Design review of a nanobody against Csm2

The target was the CRISPR system Cms protein Csm2 from a Flavobacteriaceae bacterium.

Target sequence: MYKERPRQEREGKKDIQKEYFSQTYVHLLNLFADGVPLDKVYDDIAKFIKENHTMITTTQLRNIYSRVVDADSVQEVKMLRPNLVYIAARQGKEVEPIINLFNQLIKEINDEEQLKSFKKVMEAVVAYHKFYTSQTTKK

Starting nanobody, numbered sequentially rather than by an antibody scheme: QVQLQESGGGLVQAGGSLRLSCAASGNTSSIGVMGWYRQAPGKEREFVAAILWSGIADYADSVKGRFTISRDNAKNTVYLQMNSLKPEDTAVYYCASGGRGYWGQGTQVTVSS

Predicted structure:
Amino acid sequence: MYKERPRQEREGKKDIQKEYFSQTYVHLLNLFADGVPLDKVYDDIAKFIKENHTMITTTQLRNIYSRVVDADSVQEVKMLRPNLVYIAARQGKEVEPIINLFNQLIKEINDEEQLKSFKKVMEAVVAYHKFYTSQTTKK
Amino acid sequence: QVQLQESGGGLVQAGGSLRLSCAASGNTSSIGVMGWYRQAPGKEREFVAAILWSGIADYADSVKGRFTISRDNAKNTVYLQMNSLKPEDTAVYYCASGGRGYWGQGTQVTVSS
């Protein structure tokens, strides 16, 4: 007998924060503050990408990254959220973890320092995605 | 511009508690991340805790489990509940908005043994 998992556990719980960023989530939008544990932040990003890199293509990620880098204001980056949903929907996926993280972070951005931090996080995401994707072809 | 005012510091015995407050005024519509930092004499300022507008919070390892950051967005106020205080928690505590954006003038916390 093949049955679906009970749905009461899935009440919008996409808890990337608790699973991957339990001590570092706020720092993703605050990287330039004094005393930020940068090694821990980057290690958490690396782990998240290592486990999820196959769920988005290099082309899709680079297209998103290019649009984020080109955003010159908080308003412009928030206008990208429909594009993120569109990209996920074209994959026929219920959930894409990396796009979901971006969507969650953009919702939290309210100032230019948070936007700068987000762009820096995107640099790391692209770098780790390239790294782990190349490891898959070698193995 | 945003102005930040800390309050609630003082002298307390080890094991005791204090609650710090940070009231923000001015153009507060631009405040996303609020945080607490501390600086002990002769040391660099270090991160203590930060909180997003949504209530998601992070803590330094040295205070996790003892300190709780919270915010009341209607009052534009951030709080730091400090329990089980230790002499090494002695420092000037600063409220900050954003990374290097706005800072309060600090409030002294002194924990006697």

Every structure and outcome here reflects a computed view of the interface, not a laboratory measurement.

The first step made the substitutions Leu52Phe and Gly99Tyr in the nanobody. Leu52, in CDR2, lay against target Tyr25, Val26 and Glu108, while the backbone of Gly99, in CDR3, hydrogen-bonded to target Asn30. The pair was predicted to be harmful. The variant had no reliable placement on the target, perhaps because one or both rings needed more room than the site offered.

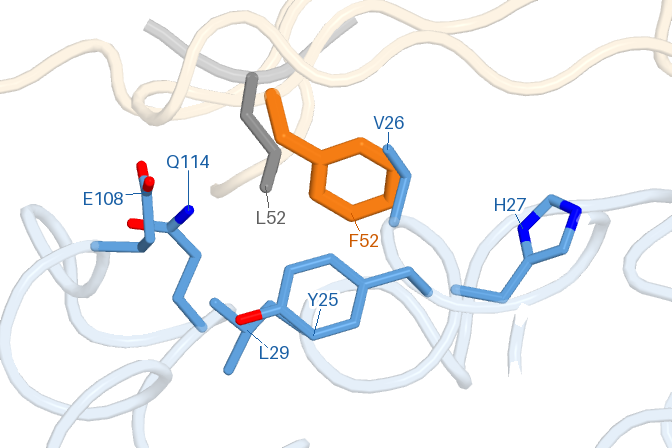
Leu52Phe overlaid on the earlier pose near target Tyr25, Val26 and Glu108, with the old side chain gray, the new one orange and target residues blue. Throughout, dashed lines are the polar contacts of just the one model drawn; the description keeps to bonds found in a majority of the models.

The second step, again from the starting design, paired Leu52Phe with Ala57Ser, at a CDR2 position that only grazed target Val26. This too was predicted to be harmful, and the binding mode was uncertain. The shared phenylalanine was the natural suspect, although it was never tried alone.

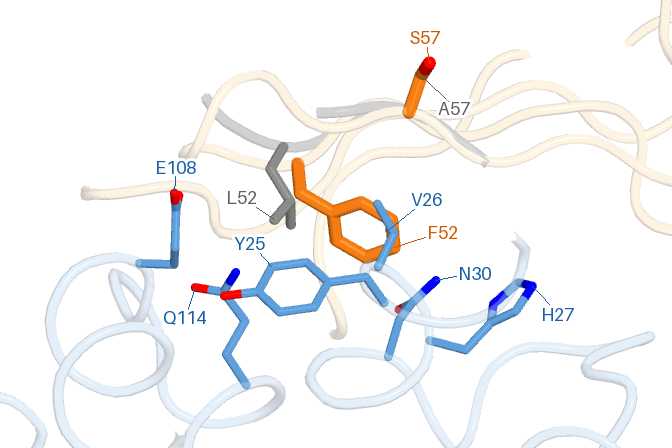
Leu52Phe and Ala57Ser overlaid on the earlier pose, near target Tyr25, Val26 and Glu108.

Next came Gly32His and Leu52His. Gly32, in CDR1, sat at the edge of contact with target Asn110, Asp111 and Gln114, and Leu52 covered the target's Tyr25 and Val26. The prediction was that the change was harmful, with no dependable complex. Polar histidine may have been a poor replacement for leucine on that hydrophobic patch.

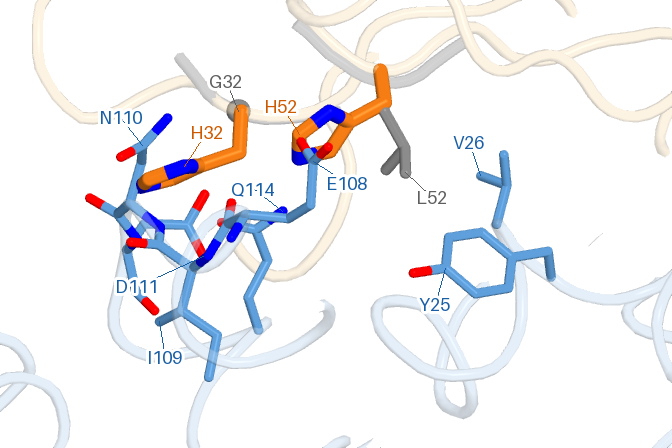
Gly32His and Leu52His overlaid on the earlier pose, near target Tyr25, Val26, Asn110 and Asp111.

Gly32Thr and Gly99Thr replaced the glycines beside target Asp111 and Asn30, respectively. Together they were predicted to be harmful, and the nanobody's position was unresolved. Threonine branches close to the backbone and may have restricted a shape that either loop needed.

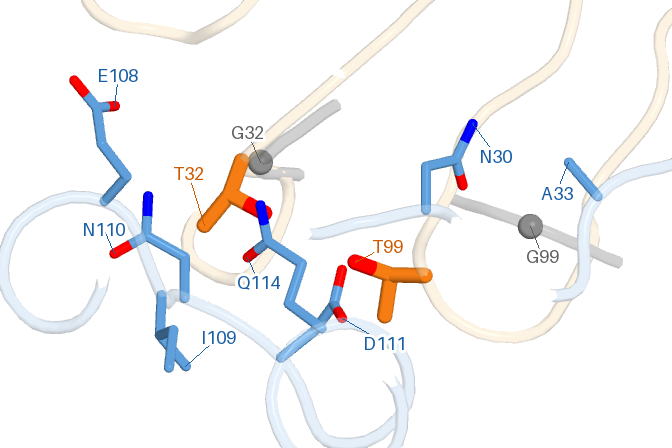
Gly32Thr and Gly99Thr overlaid on the earlier pose, near target Asn30, Ala33 and Asp111.

The fifth step combined Ile56His and Ala57Thr in CDR2, where Ile56 rested on target Tyr25 and Ala57 brushed Val26. It was predicted to be harmful, so the starting sequence remained the working design. No trustworthy contacts emerged, but losing a hydrophobic partner for the tyrosine ring was a plausible cost.

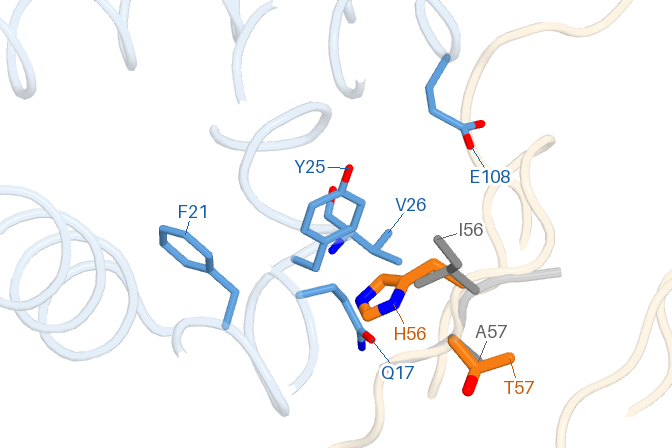
Ile56His and Ala57Thr overlaid on the earlier pose, near target Gln17, Tyr25 and Val26.

Ile31Asn and Asp58Ala followed. Ile31, in CDR1, had no consistent contact, whereas Asp58, in CDR2, touched target Gln23 and Val26 and hydrogen-bonded to the backbone of Tyr25 and Val26. The pair was predicted to be strongly helpful and entered the working design. Ala58 lay against target Val26 and His27, and Asn31 met target Asn110, bonding to it through its own backbone. Elsewhere, framework Tyr37 gained a hydrogen bond to the backbone of target Asp34, Leu52 reached target Leu29, and Gly99 lost its bond to Asn30. Burying a charged aspartate may have cost more than its hydrogen bonds repaid, though either substitution could have driven the gain.

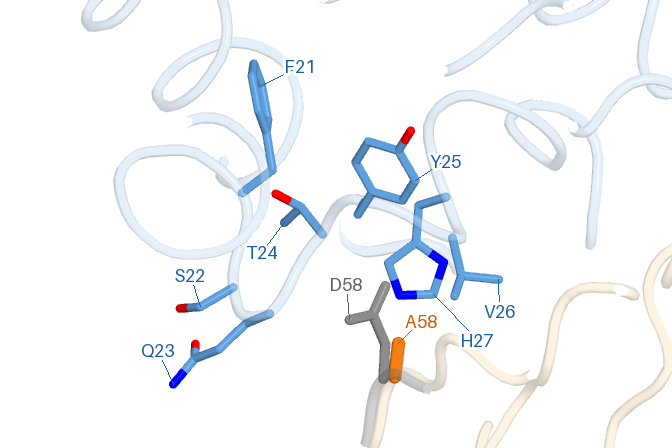
Asp58Ala with target Gln23, Tyr25, Val26 and His27.

On that background, Gly32Tyr and Ile56Trp replaced the glycine bordering target Asn110, Asp111 and Gln114 and the isoleucine now touching target Gln17 and Tyr25. They were predicted to be very harmful. No convincing complex formed, which suggested that at least one site could not house a large ring.

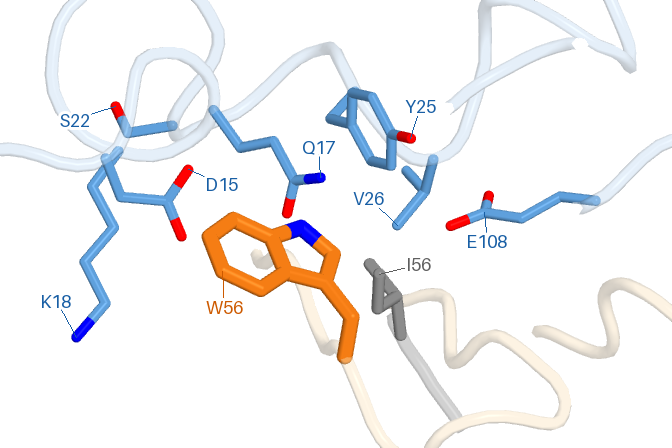
Ile56Trp with target Gln17, Tyr25 and Val26.

The eighth step made Val33Thr and Trp53Arg. Val33, in CDR1, sat against target Asn30 and Gln114, while Trp53, in CDR2, only skimmed target Glu108 and Asn110. The change was predicted to be helpful, and both substitutions were kept. Thr33 held the Asn30 contact and added a hydrogen bond to Gln114. Arg53 made only a glancing contact with Asn110, and the nanobody's Asn31 lost its hold on that residue. Threonine offers a hydroxyl in a valine-sized shape, which probably suited the two target amides, although removing a little-used tryptophan may also have mattered.

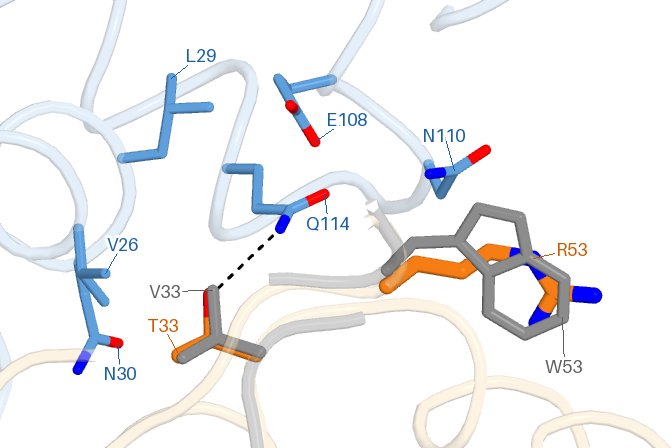
Val33Thr and Trp53Arg with target Asn30, Glu108, Asn110 and Gln114.

Thr33Leu and Leu52Gln then altered the threonine bonded to target Gln114 and the leucine lying among target Tyr25, Val26, Leu29 and Glu108. The predicted effect was severely harmful, leaving no settled binding mode. A likely reason was mismatched chemistry, with a hydrocarbon facing amides and an amide facing a mostly hydrophobic patch.

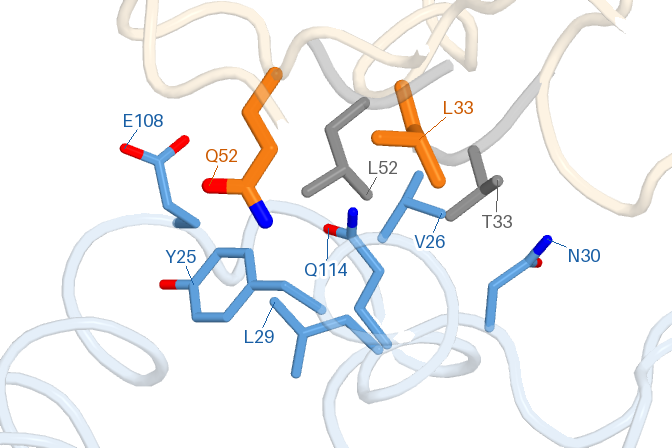
Thr33Leu and Leu52Gln with target Tyr25, Val26, Leu29, Asn30 and Gln114.

The tenth step tried Gly32Tyr and Gly99Trp. The first glycine lightly touched target Asp111 and Gln114, and the second target Asn30 and Ala33. These substitutions were predicted to be very harmful, and the complex could not be placed reliably. Tyr32 had now appeared in two large losses, though the bulky tryptophan could have contributed here.

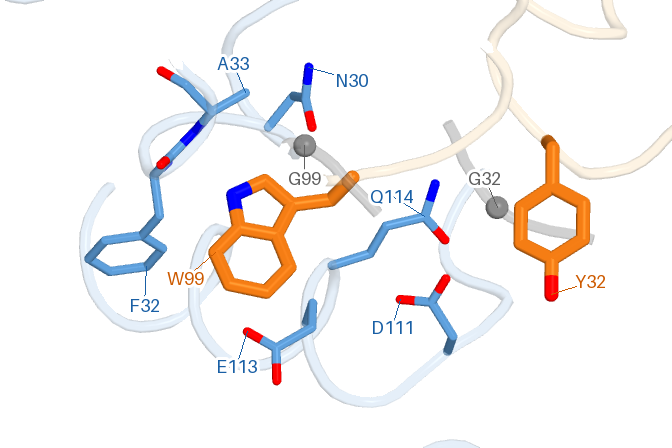
Gly32Tyr and Gly99Trp with target Asn30, Ala33, Asp111 and Gln114.

In CDR2, Ser54Asn and Ile56Phe changed a serine that hydrogen-bonded to target Glu108 and the isoleucine on target Tyr25. This combination was predicted to be strongly harmful. With no dependable structure the cause stayed open, but the larger side chains may have upset the fit at either contact.

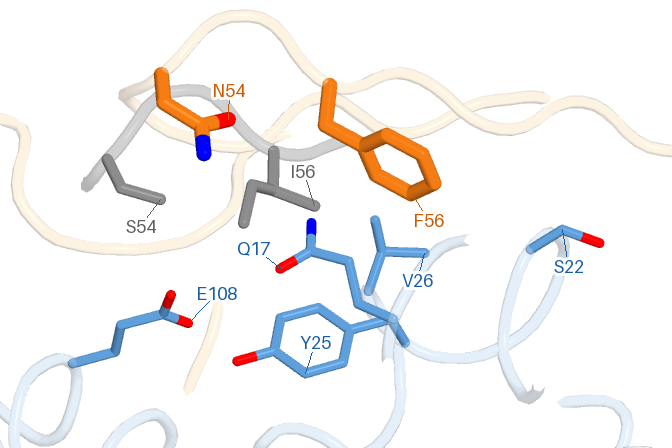
Ser54Asn and Ile56Phe with target Gln17, Tyr25 and Glu108.

Asn31Ala and Gly99Leu changed two residues with only marginal contacts, Asn31 to target Asn110 and Gly99 to target Asn30 and Ala33. The step was predicted to be helpful and gave the new working design. Leu99 settled against Asn30 and Ala33, while Ala31 just reached target Asp111. New hydrogen bonds joined the Gly32 backbone to target Asp111, Thr33 to target Asn30, and the Arg53 backbone to target Glu108, although Leu52 lost contact with Leu29. Leucine plausibly filled spare space, and alanine may have let CDR1 resettle. The earlier replacements of Gly99 differed in shape, but each also came with a change at position 32 or 52 that could have explained the loss.

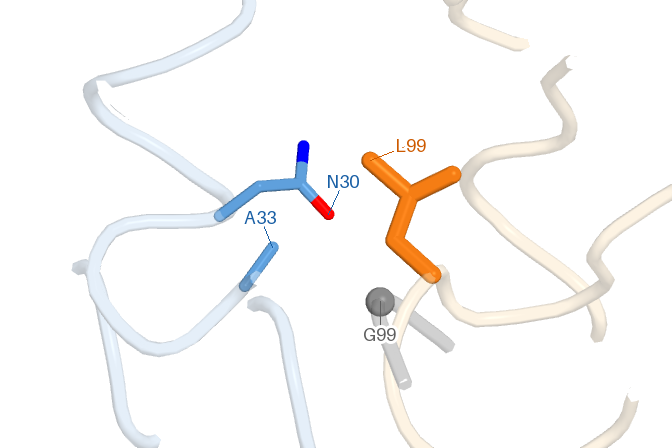
Gly99Leu with target Asn30 and Ala33.

Thr33Ser and Ser54Ala each trimmed a side chain. Thr33 had rested on target Asn30 and bonded to it and Gln114, and Ser54 had bonded to target Glu108 through both backbone and hydroxyl. The trimming was predicted to be harmful. Ser33 kept both hydrogen bonds but lost the close packing, and Ala54 kept only its backbone bond. The threonine methyl, the serine hydroxyl or both therefore seemed to contribute.

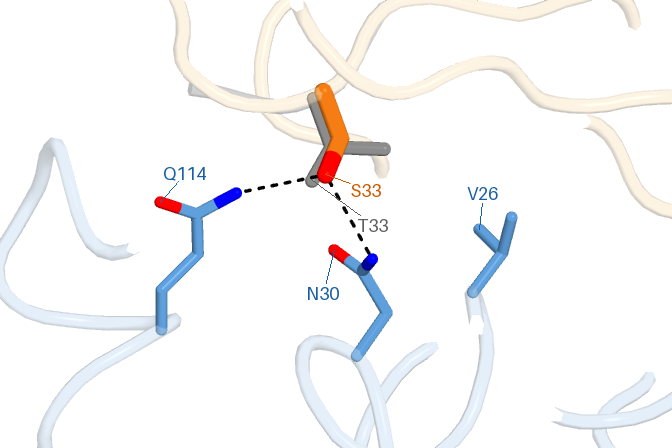
Thr33Ser with target Val26, Asn30 and Gln114.

The fourteenth step introduced Gly32His and Thr33Met where CDR1 hydrogen-bonded to target Asp111, Asn30 and Gln114. It was predicted to be very harmful and yielded no credible placement. Methionine could not supply threonine's hydroxyl, and both larger residues may have pushed the loop away.

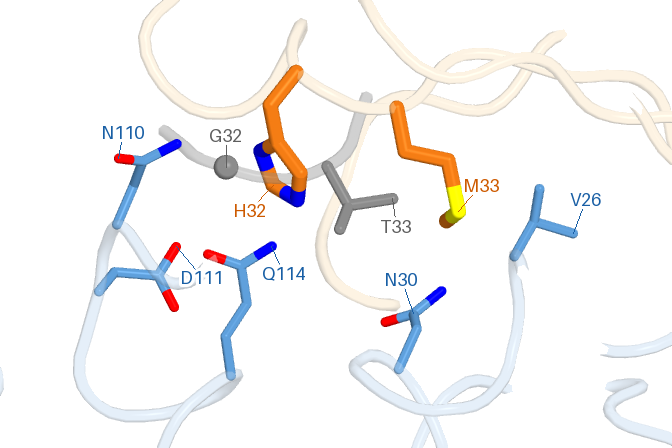
Gly32His and Thr33Met with target Asn30, Asp111 and Gln114.

Arg53Asn came next, with Ala57Leu. Arg53 by now lay along target Asn110 and made its backbone bond to Glu108, while Ala57 still grazed target Val26. The two were predicted to be strongly harmful, and the binding mode was uncertain. The shorter asparagine may have failed to reach Asn110, but its effect could not be separated from the leucine's.

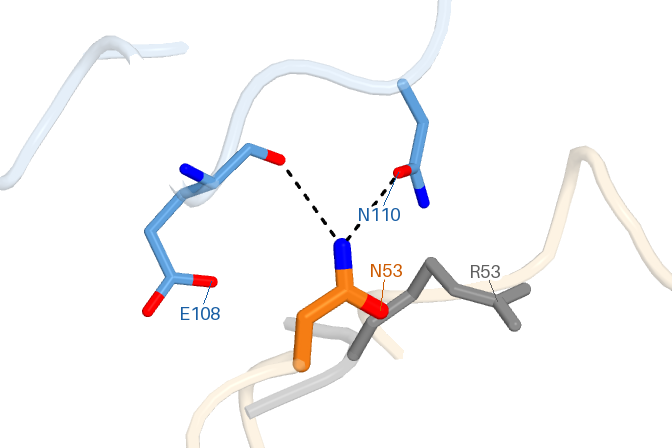
Arg53Asn with target Glu108 and Asn110.

Ser30Val and Ala58Arg replaced a CDR1 serine at the fringe of target Asn110 and Asp111 and the alanine against target Val26 and His27. The result was predicted to be severely harmful, with no reliable complex. A long, charged side chain at position 58 probably fitted poorly, consistent with the earlier gain when aspartate was removed there.

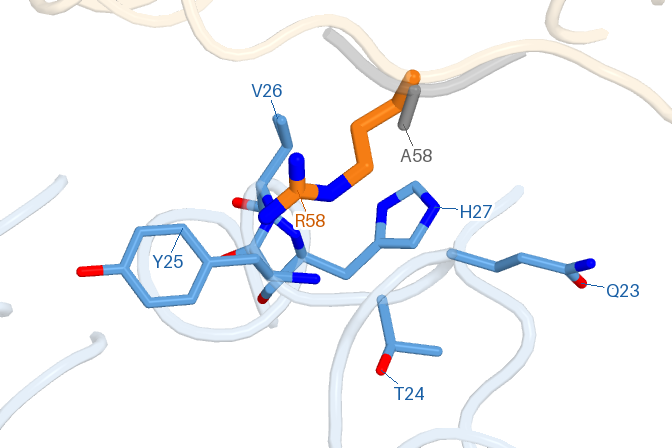
Ala58Arg overlaid on the earlier pose, near target Gln23, Val26 and His27.

Ala50Phe and Ala57Leu enlarged two CDR2 alanines that each made slight contact with target Val26. They were predicted to be harmful. Phe50 reached target Val26, His27 and Ala33, while Leu57 stayed peripheral, so the contacts did not explain the loss. Because the complex held together with Leu57 here, Arg53Asn became the likelier cause of the earlier, larger loss.

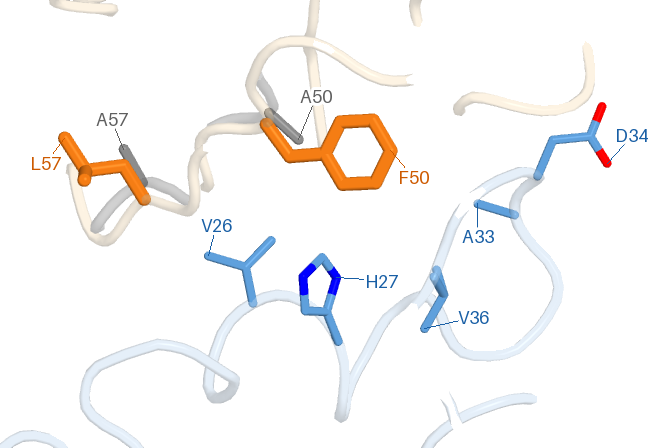
Ala50Phe and Ala57Leu with target Val26, His27 and Ala33.

Another step combined Gly32Asp and Arg100Lys. Gly32 bonded through its backbone to target Asp111. Arg100, in CDR3, lay against target Phe32 and Ala33, hydrogen-bonded to the Phe32 backbone and formed a salt bridge with Glu113, despite the nearby positive charge of Lys116. The pair was predicted to be very harmful. Asp32 bonded to target Asn110 but sat near the like-charged Asp111, and Lys100 scarcely reached Phe32 and Glu113. Arg53 and Ser54 also lost their backbone bonds to target Glu108, and Arg53 left Asn110. Charge repulsion and the loss of arginine's broad guanidinium group were both plausible causes.

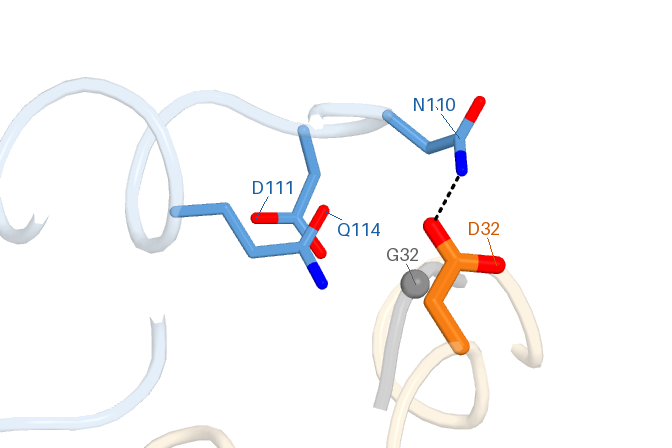
Gly32Asp with target Asn110, Asp111 and Gln114.

The best design came from the twelfth step. Relative to the start it carried Ile31Ala, Val33Thr, Trp53Arg, Asp58Ala and Gly99Leu, which together were predicted to be strongly helpful and gave a confidently modelled interface.

Final sequence: QVQLQESGGGLVQAGGSLRLSCAASGNTSSAGTMGWYRQAPGKEREFVAAILRSGIAAYADSVKGRFTISRDNAKNTVYLQMNSLKPEDTAVYYCASGLRGYWGQGTQVTVSS

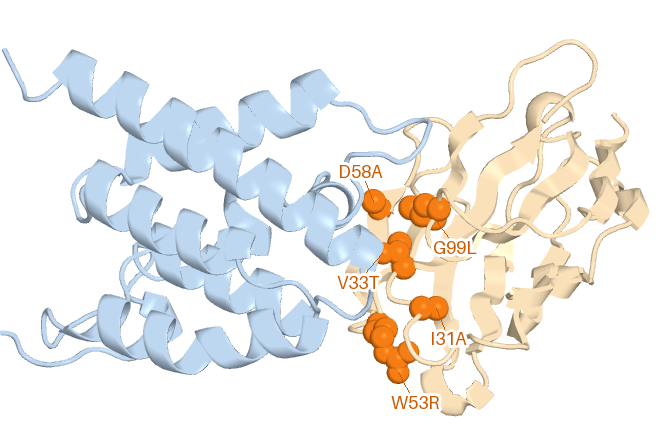
The whole final complex, with the target pale blue, the nanobody pale orange and side chains that differ from the start as orange spheres.

The predictions favored modest aliphatic side chains against the target helix bearing Tyr25, Val26 and His27, supplied by the nanobody's Leu52, Ile56 and Ala58. Leu99 gave similar cover to target Asn30 and Ala33. Framework residues Phe47, Tyr37 and Lys64, which were never varied, met target His27, Asp34 and Gln23, respectively.

On the polar side, the predictions favored a close approach and small hydroxyl groups: Gly32 at target Asp111, Thr33 between target Asn30 and Gln114, and Ser54 at target Glu108. Arginine suited position 53, beside target Asn110, and position 100, opposite target Glu113.

They disfavored every variant that replaced Gly32, put an aromatic or polar residue at 52 or 56, or enlarged 33 or 54, and they argued against charge at 58. Since all substitutions were made in pairs, these preferences were inferences, best supported where they recurred, as they did for glycine at 32, leucine at 52 and isoleucine at 56.